Side-chain changes in a minibinder against a Sulfuricurvum rhodanese domain protein

The target is a rhodanese domain-containing protein from an unclassified Sulfuricurvum, possibly just one domain of it. Its site combines a greasy N-terminal helix with a neighbouring surface of hydrophobic and charged side chains. Every structure and outcome here is computed, and none has been measured.

Target sequence: MSVTFNIGVHMKTIMTLILPLMISAGVWGAEPVLSDETKILLKEAKSEVEAISPQQLKTLMEEGKIVLVDVRDPDEWEKSTITYDRQVKISRGFLEIKYPKLILEKYNKEDTFVLYCGLEPRSVLAAQQLKHLGFKHVSYLQGGLKNFNP

Starting minibinder, 66 residues: SSLFRAFLENLDLLEEAFEEVAREYMRQWREARGGGAAAGDESDEAYHMRRYQLQRVFLALMRALA

The two are predicted to dock like this:
């Protein structure tokens, strides 16, 4: 019996138990971005964090004084990205678990961070969460990568 | 239980487990909506926001079962 075989058995157990519960707890209906609950959360987050325009972001990047955080999912990173040296990539959903290693080993909470995703929902929620975690200067890219001039 | 705790303590396994669950969830979700064109054209942004919401539920369940 190999470690790989044991992992496969445990993964099947996860699928058998977790997936039905997620279907029961998850929302099958309309777009998640359009749900009333999501709209409330986005409105609250936007009231707490500042948007940065694409032009402002270009200026800050040229000055080299900010850290970018790409909170898209891994499959999106392969398709496109903003070219910049001081950038961290953490999917929104793993942000809380991964930021101590992926951000705080190289940067600190007093640095200036600009978060982005494809549009805004993931990045504004991520920016709000970093602010709640004690990050001092956190903004999100207005319009996301879709509206950022390459 | 110890299985779920072991996954929560190994981030690579946790991410792999989420990817497997999310893939099958999205497959079933699309199939329940009639597949392909009949399921509608979910935008890339809406798809990834749905994945984020699934991840929240996934992590909550993993923690509750640990």
């Amino acid at each position: 019996m190999s470690v790989t075989f044991n992992i496969g058995v445990h993964m099947k157990t996860i699928m058998t138990l977790i997936l039905p519960l997620m279907i029961s707890a998850g929302v099958w209906g309309a777009e998640p971005v359009l749900s009333d609950e999501t709209k409330i959360l986005l409105k609250e987050a936007k009231s707490e964090v500042e948007a940065i325009s694409p032009q402002q972001l270009k200026t800050l990047m040229e000055e080299g004084k900010i850290v970018l955080v790409d909170v898209r999912d891994p499959d999106e990173w392969e398709k496109s990205t903003i070219t910049y040296d001081r950038q961290v990539k953490i999917s929104r959903g793993f942000l809380e678990i991964k930021y101590p290693k992926l951000i705080l080993e190289k940067y600190n909470k007093e640095d200036t961070f600009v978060l982005y995703c494809g549009l805004e929902p993931r990045s504004v929620l991520a920016a709000q969460q970093l602010k709640h975690l004690g990050f001092k200067h956190v903004s999100y890219l207005q319009g996301g990568l879709k509206n950022f001039n390459p | 239980s110890s299985l779920f705790r072991a996954f929560l303590e190994n981030l690579d396994l946790l991410e792999e487990a989420f990817e497997e669950v999310a893939r099958e969830y999205m497959r079933q979700w699309r199939e329940a909506r009639g597949g392909g064109a009949a399921a509608g054209d979910e935008s890339d942004e809406a798809y990834h926001m749905r994945r984020y919401q699934l991840q929240r539920v996934f992590l909550a369940l993993m923690r509750a079962l640990a």

Each mutant is built on and compared with the template, meaning the best design so far. Changes are always in the binder.

E45->D has essentially no effect on predicted binding. The shorter acid still touches target L119 and adds a salt bridge to target R122, but that brings no clear benefit, so the starting design remains the template.

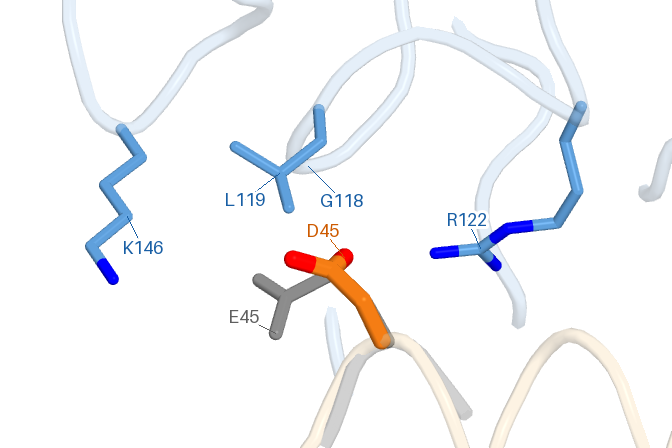
E45->D near target L119 and R122, with the old side chain gray, the new one orange and target residues blue. The close-ups each come from a single predicted structure, whose polar contacts are dashed; the description keeps to bonds found in a majority of the models.

In the presence of F18->L/Y25->L, modelled binding appears diminished. Leucine 18 keeps target F94 and adds M15 and L19, while leucine 25 keeps target I23 but trades L19 and M22 for W28. The binder shifts, and its first helix loses contacts. The aromatic rings may fill this space better than leucine, though either change could be responsible.

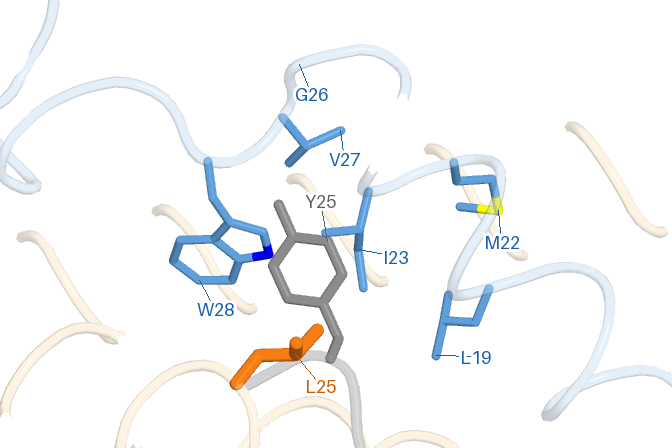
Y25->L with target L19, M22, I23 and W28.

With L59->I, predicted binding stays put. The branched isomer holds on to target I97 and also reaches F94. The binder moves, and its L3 leaves target H10 and T13, so gains and losses may cancel.

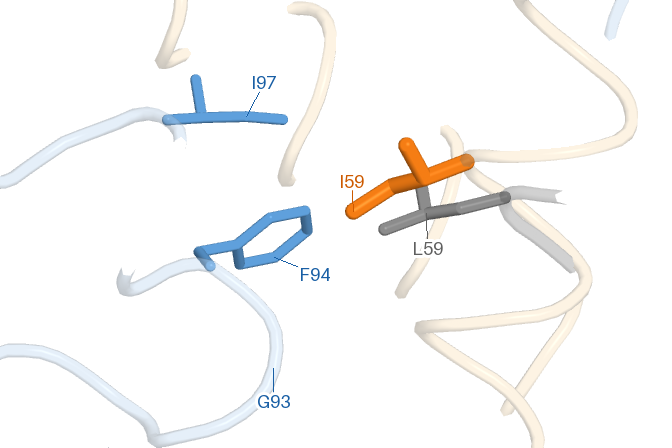
L59->I with target G93, F94 and I97.

Where F4->W/F7->L is made, computed affinity is preserved. Binder F4 lies against target I14, L17 and I18, whereas tryptophan finds no lasting partner. Position 7 keeps target M11 and exchanges H10 and I14 for I7 as the binder resettles. The exact packing of the first helix seems negotiable.

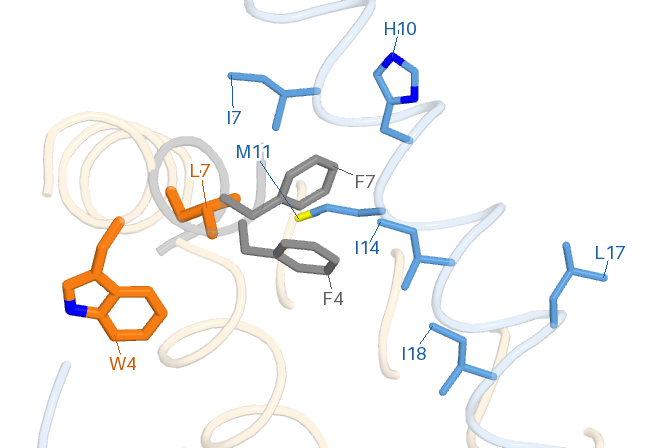
F4->W/F7->L with target I7, H10, M11, I14, L17 and I18.

In the L59->S mutant, predicted recognition of the target is about equal to the template's. Serine still meets target I97, in a shifted pose. Since a small polar residue can stand in for leucine, hydrophobic bulk here probably contributes little.

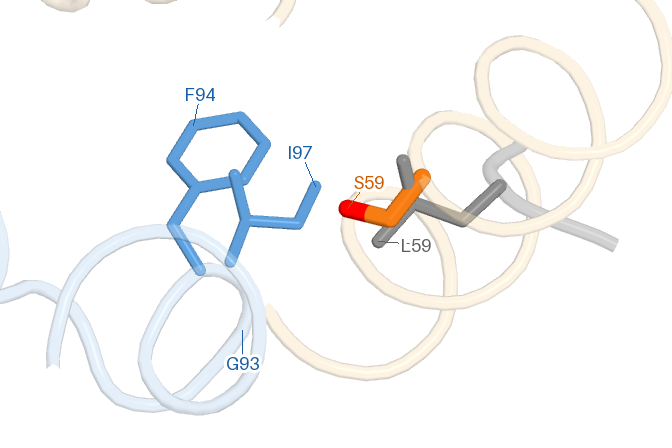
L59->S with target G93, F94 and I97.

L3->K/R50->G makes no real difference to expected binding. The binder repositions, with residue 3 moving from target H10 and T13 to V3, and glycine gives up the arginine's contact with target P32. Neither original side chain looks essential.

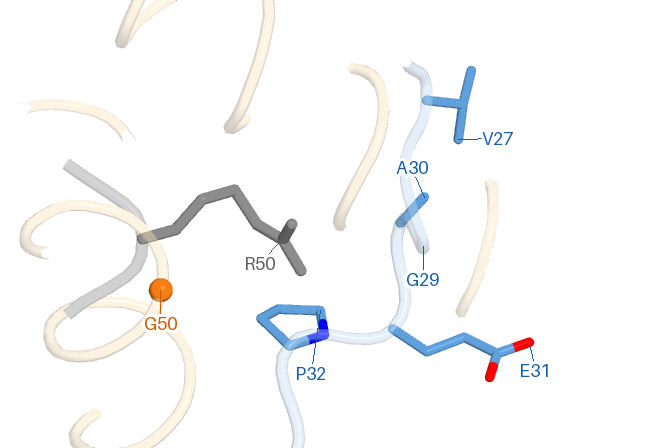
R50->G with target E31 and P32.

With H48->D present, modelled binding appears greatly diminished. The histidine hydrogen bonds to target D73 and rests against E76 and R122. The mutant cannot be placed reliably, so there are no new contacts to read, but a carboxylate would plausibly be repelled by those target acids.

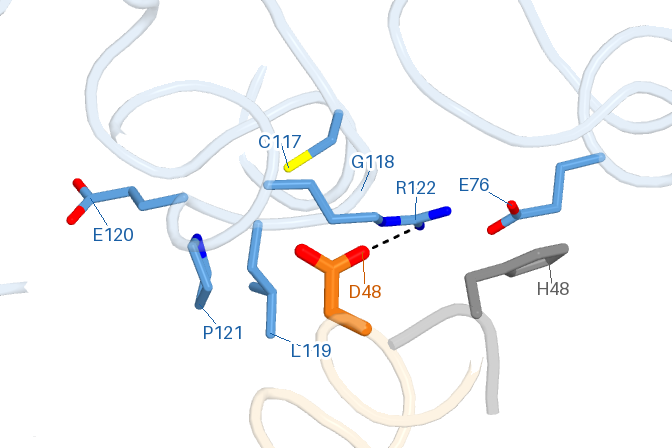
H48->D with target E76, L119 and R122.

With E15->L/E42->Q, predicted binding goes down sharply. Leucine keeps the contact with target F94 but cannot form the glutamate's salt bridge to target K98, and the pose changes. Binder loop residue 42 only grazes the target, at P32 before and L119 after. The lost bridge is the likelier cause, although this pair does not isolate it.

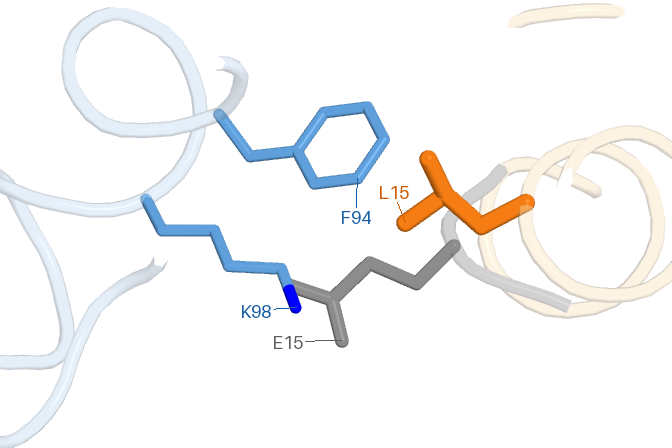
E15->L with target F94 and K98.

Where E16->K/L61->M is made, expected affinity holds steady. Position 16 touches target M11 with either charge, probably through the carbon portion of its side chain. Methionine, a flexible hydrophobe, takes over the leucine's contacts with target L21 and M22.

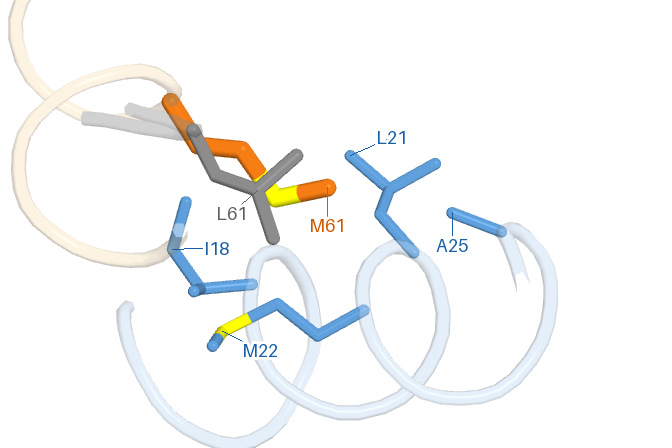
L61->M with target I18, L21 and M22.

In the L59->M mutant, computed recognition roughly matches the template's. Methionine only brushes target I97, where leucine sits firmly, which again suggests that little depends on this side chain.

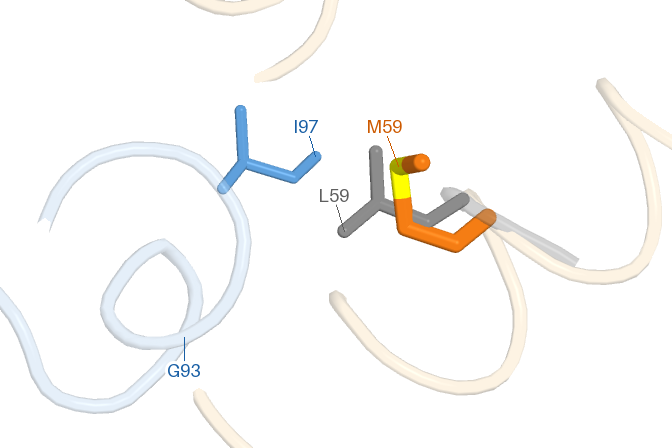
L59->M with target G93 and I97.

F4->W/L61->Q leaves predicted binding about the same. Residue 4 leaves the target's N-terminal helix for target I97, while glutamine 61 keeps target L21 and swaps M22 for I18. Position 61 apparently does not need a large hydrophobe, despite its greasy neighbours.

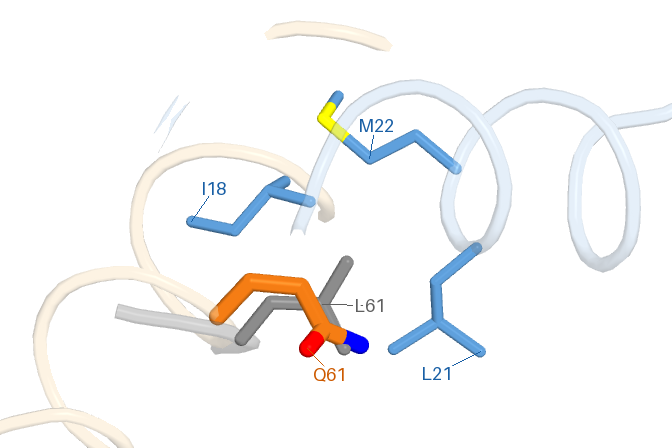
L61->Q with target I18, L21 and M22.

In the presence of L54->V, modelled binding appears unaffected. Valine is a carbon smaller but still reaches target M22, which seems to be enough.

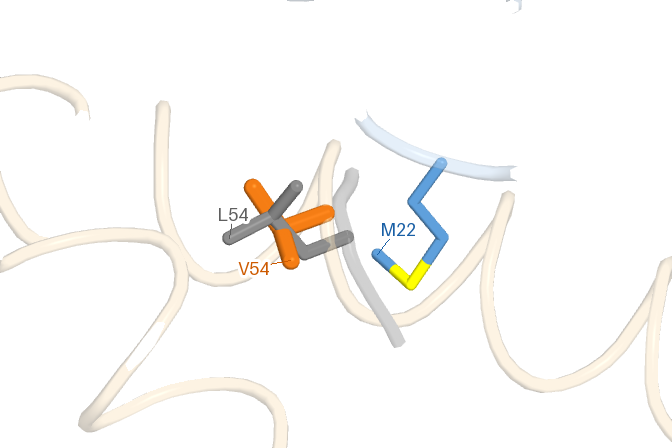
L54->V with target M22.

With E15->R, predicted binding falls steeply. A positive charge replaces the acid that lies on target F94 and pairs with target K98, and no dependable bound arrangement emerges. Together with the earlier leucine mutant, this suggests that the negative charge opposite the lysine matters.

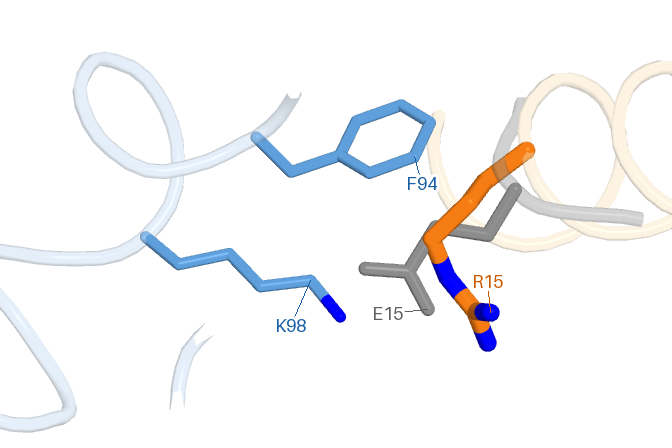
E15->R with target F94 and K98.

Where F7->W is made, computed affinity is preserved. The larger ring keeps target H10 and I14 but loses M11, and a few nearby contacts lapse without evident cost. The template is still the starting design.

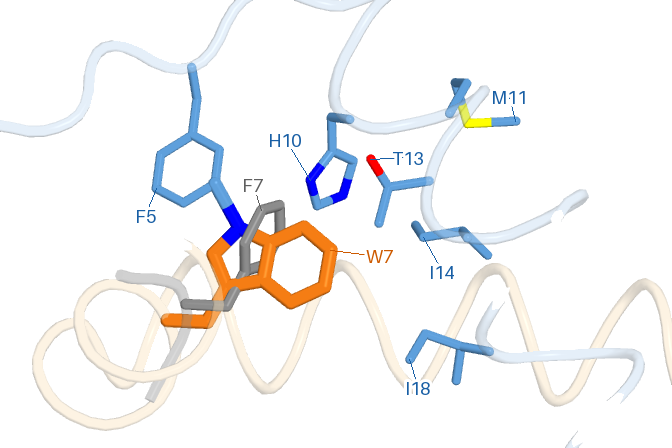
F7->W with target H10, M11 and I14.

In the H48->R mutant, predicted recognition is improved over the template. Where histidine offers a hydrogen bond to target D73, arginine forms salt bridges with target D73, D75 and E76. Its long reach and positive charge appear to suit this acidic cluster enough to outweigh the nearness of target K79 and R122. The same reasoning fits the poor result with aspartate. This mutant becomes the template.

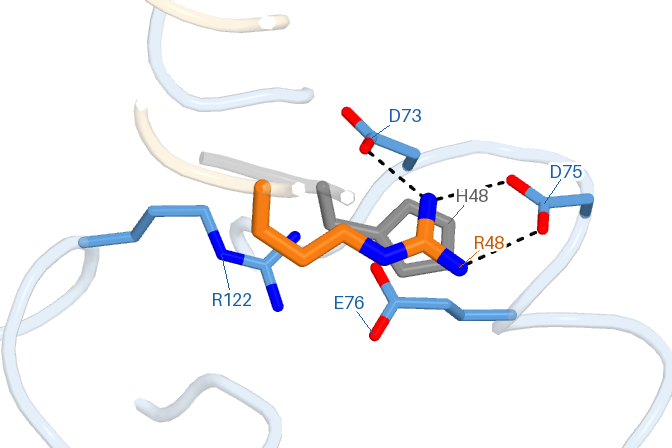
H48->R with target D73, D75, E76 and R122.

L11->H/L61->A improves predicted binding. Histidine 11 meets target I97 and K98 just as leucine does. Alanine 61 retains target I18 and L21 but releases M22, and binder L65 now settles against target L17 and I18. A smaller residue at 61 may let the end of the helix approach the target, but neither change is tested alone, so neither can take the credit. Both are carried into the template.

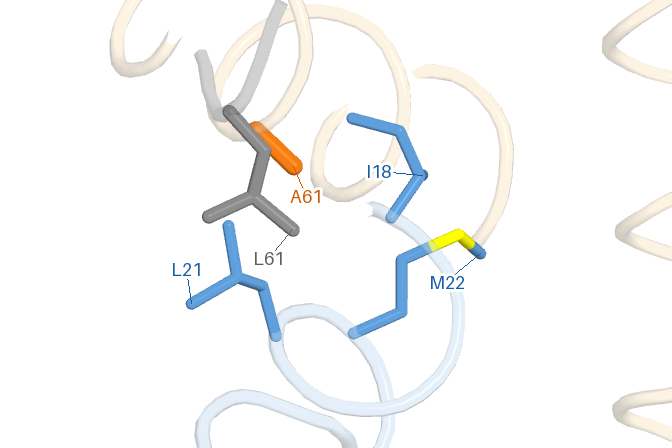
L61->A with target I18, L21 and M22.

In the presence of F18->R/R33->E, modelled binding appears severely diminished. In the template, F18 lies against target F94 and R33 hydrogen bonds to the backbone of target W28. The mutant has no trustworthy placement. Putting a charge into an aromatic contact could be costly, as could replacing a hydrogen bond donor with an acceptor, and the two cannot be separated here.

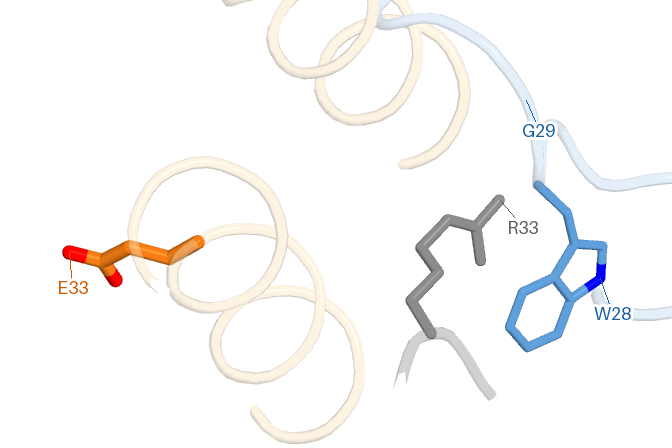
R33->E with target W28 and G29, the mutant overlaid on the template's pose.

With R50->N, expected binding goes down a long way. The arginine has no persistent target contact in this template, while asparagine touches target W28. Nearby contacts rearrange, and binder H11 loses target K98. These differences do not readily explain so large a drop, especially as glycine is tolerated here in an earlier double mutant.

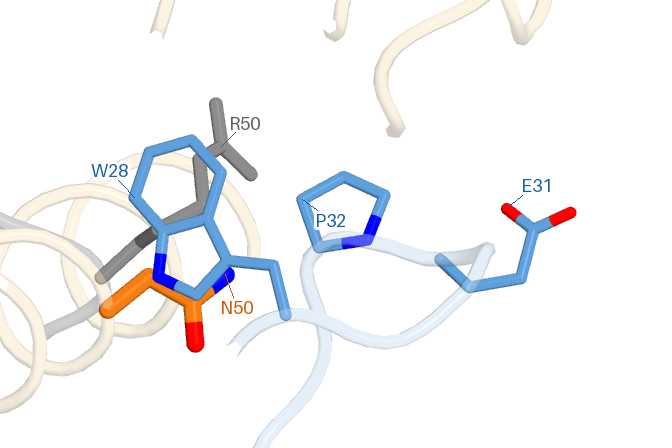
R50->N with target W28, E31 and P32.

Where E20->D is made, predicted affinity is about unchanged. Glutamate leans on target M11, whereas the shorter aspartate only skims target M11 and M15, so this contact is probably minor. The change is not kept.

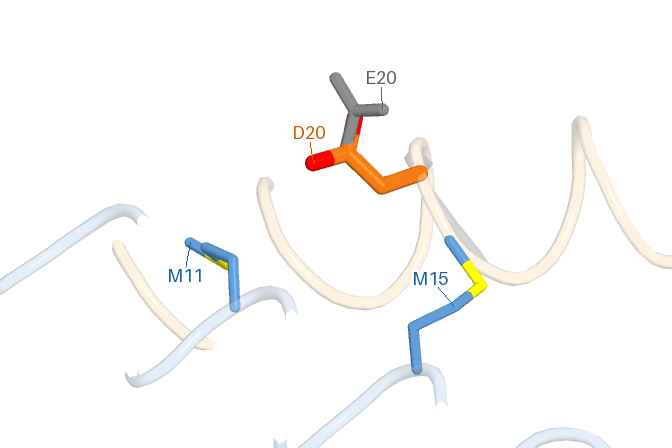
E20->D with target M11 and M15.

The best design overall carries L11->H/H48->R/L61->A and is predicted to bind far better than the starting one.

Final sequence: SSLFRAFLENHDLLEEAFEEVAREYMRQWREARGGGAAAGDESDEAYRMRRYQLQRVFLAAMRALA

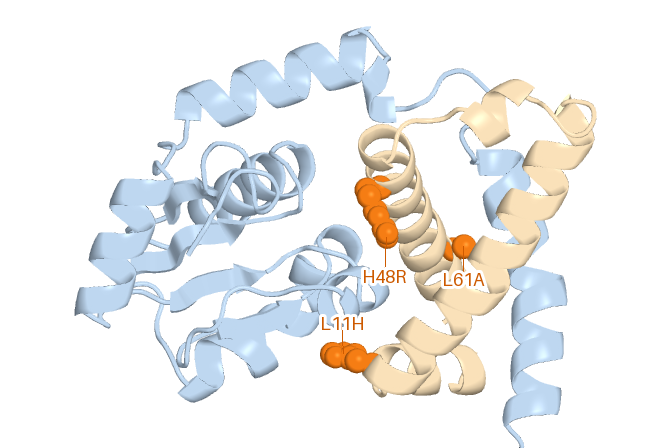
The whole final complex, with the target pale blue, the binder pale orange and the side chains that differ from the start as orange spheres.

Above all, the predictions favor matched charges: an arginine at binder position 48 facing target D73, D75 and E76, and a glutamate at 15 facing target K98. They also favor histidine at 11 together with alanine at 61, where L65 joins the hydrophobic contact with the target's N-terminal helix. Aromatics at binder 18 and 25 and arginine at 33 look worth keeping, though that evidence comes only from paired changes. Binder R51, Y52 and Q55 make polar contacts with target D73, R92 and G93 respectively, and binder V21, F58 and M62 cover the greasy helix, but none of these is varied.

Binder positions 3, 4, 7, 16, 20, 45, 54 and 59 accept the substitutions tried with little predicted effect. What the predictions argue against is an acid at 48, loss or reversal of the negative charge at 15, and asparagine at 50.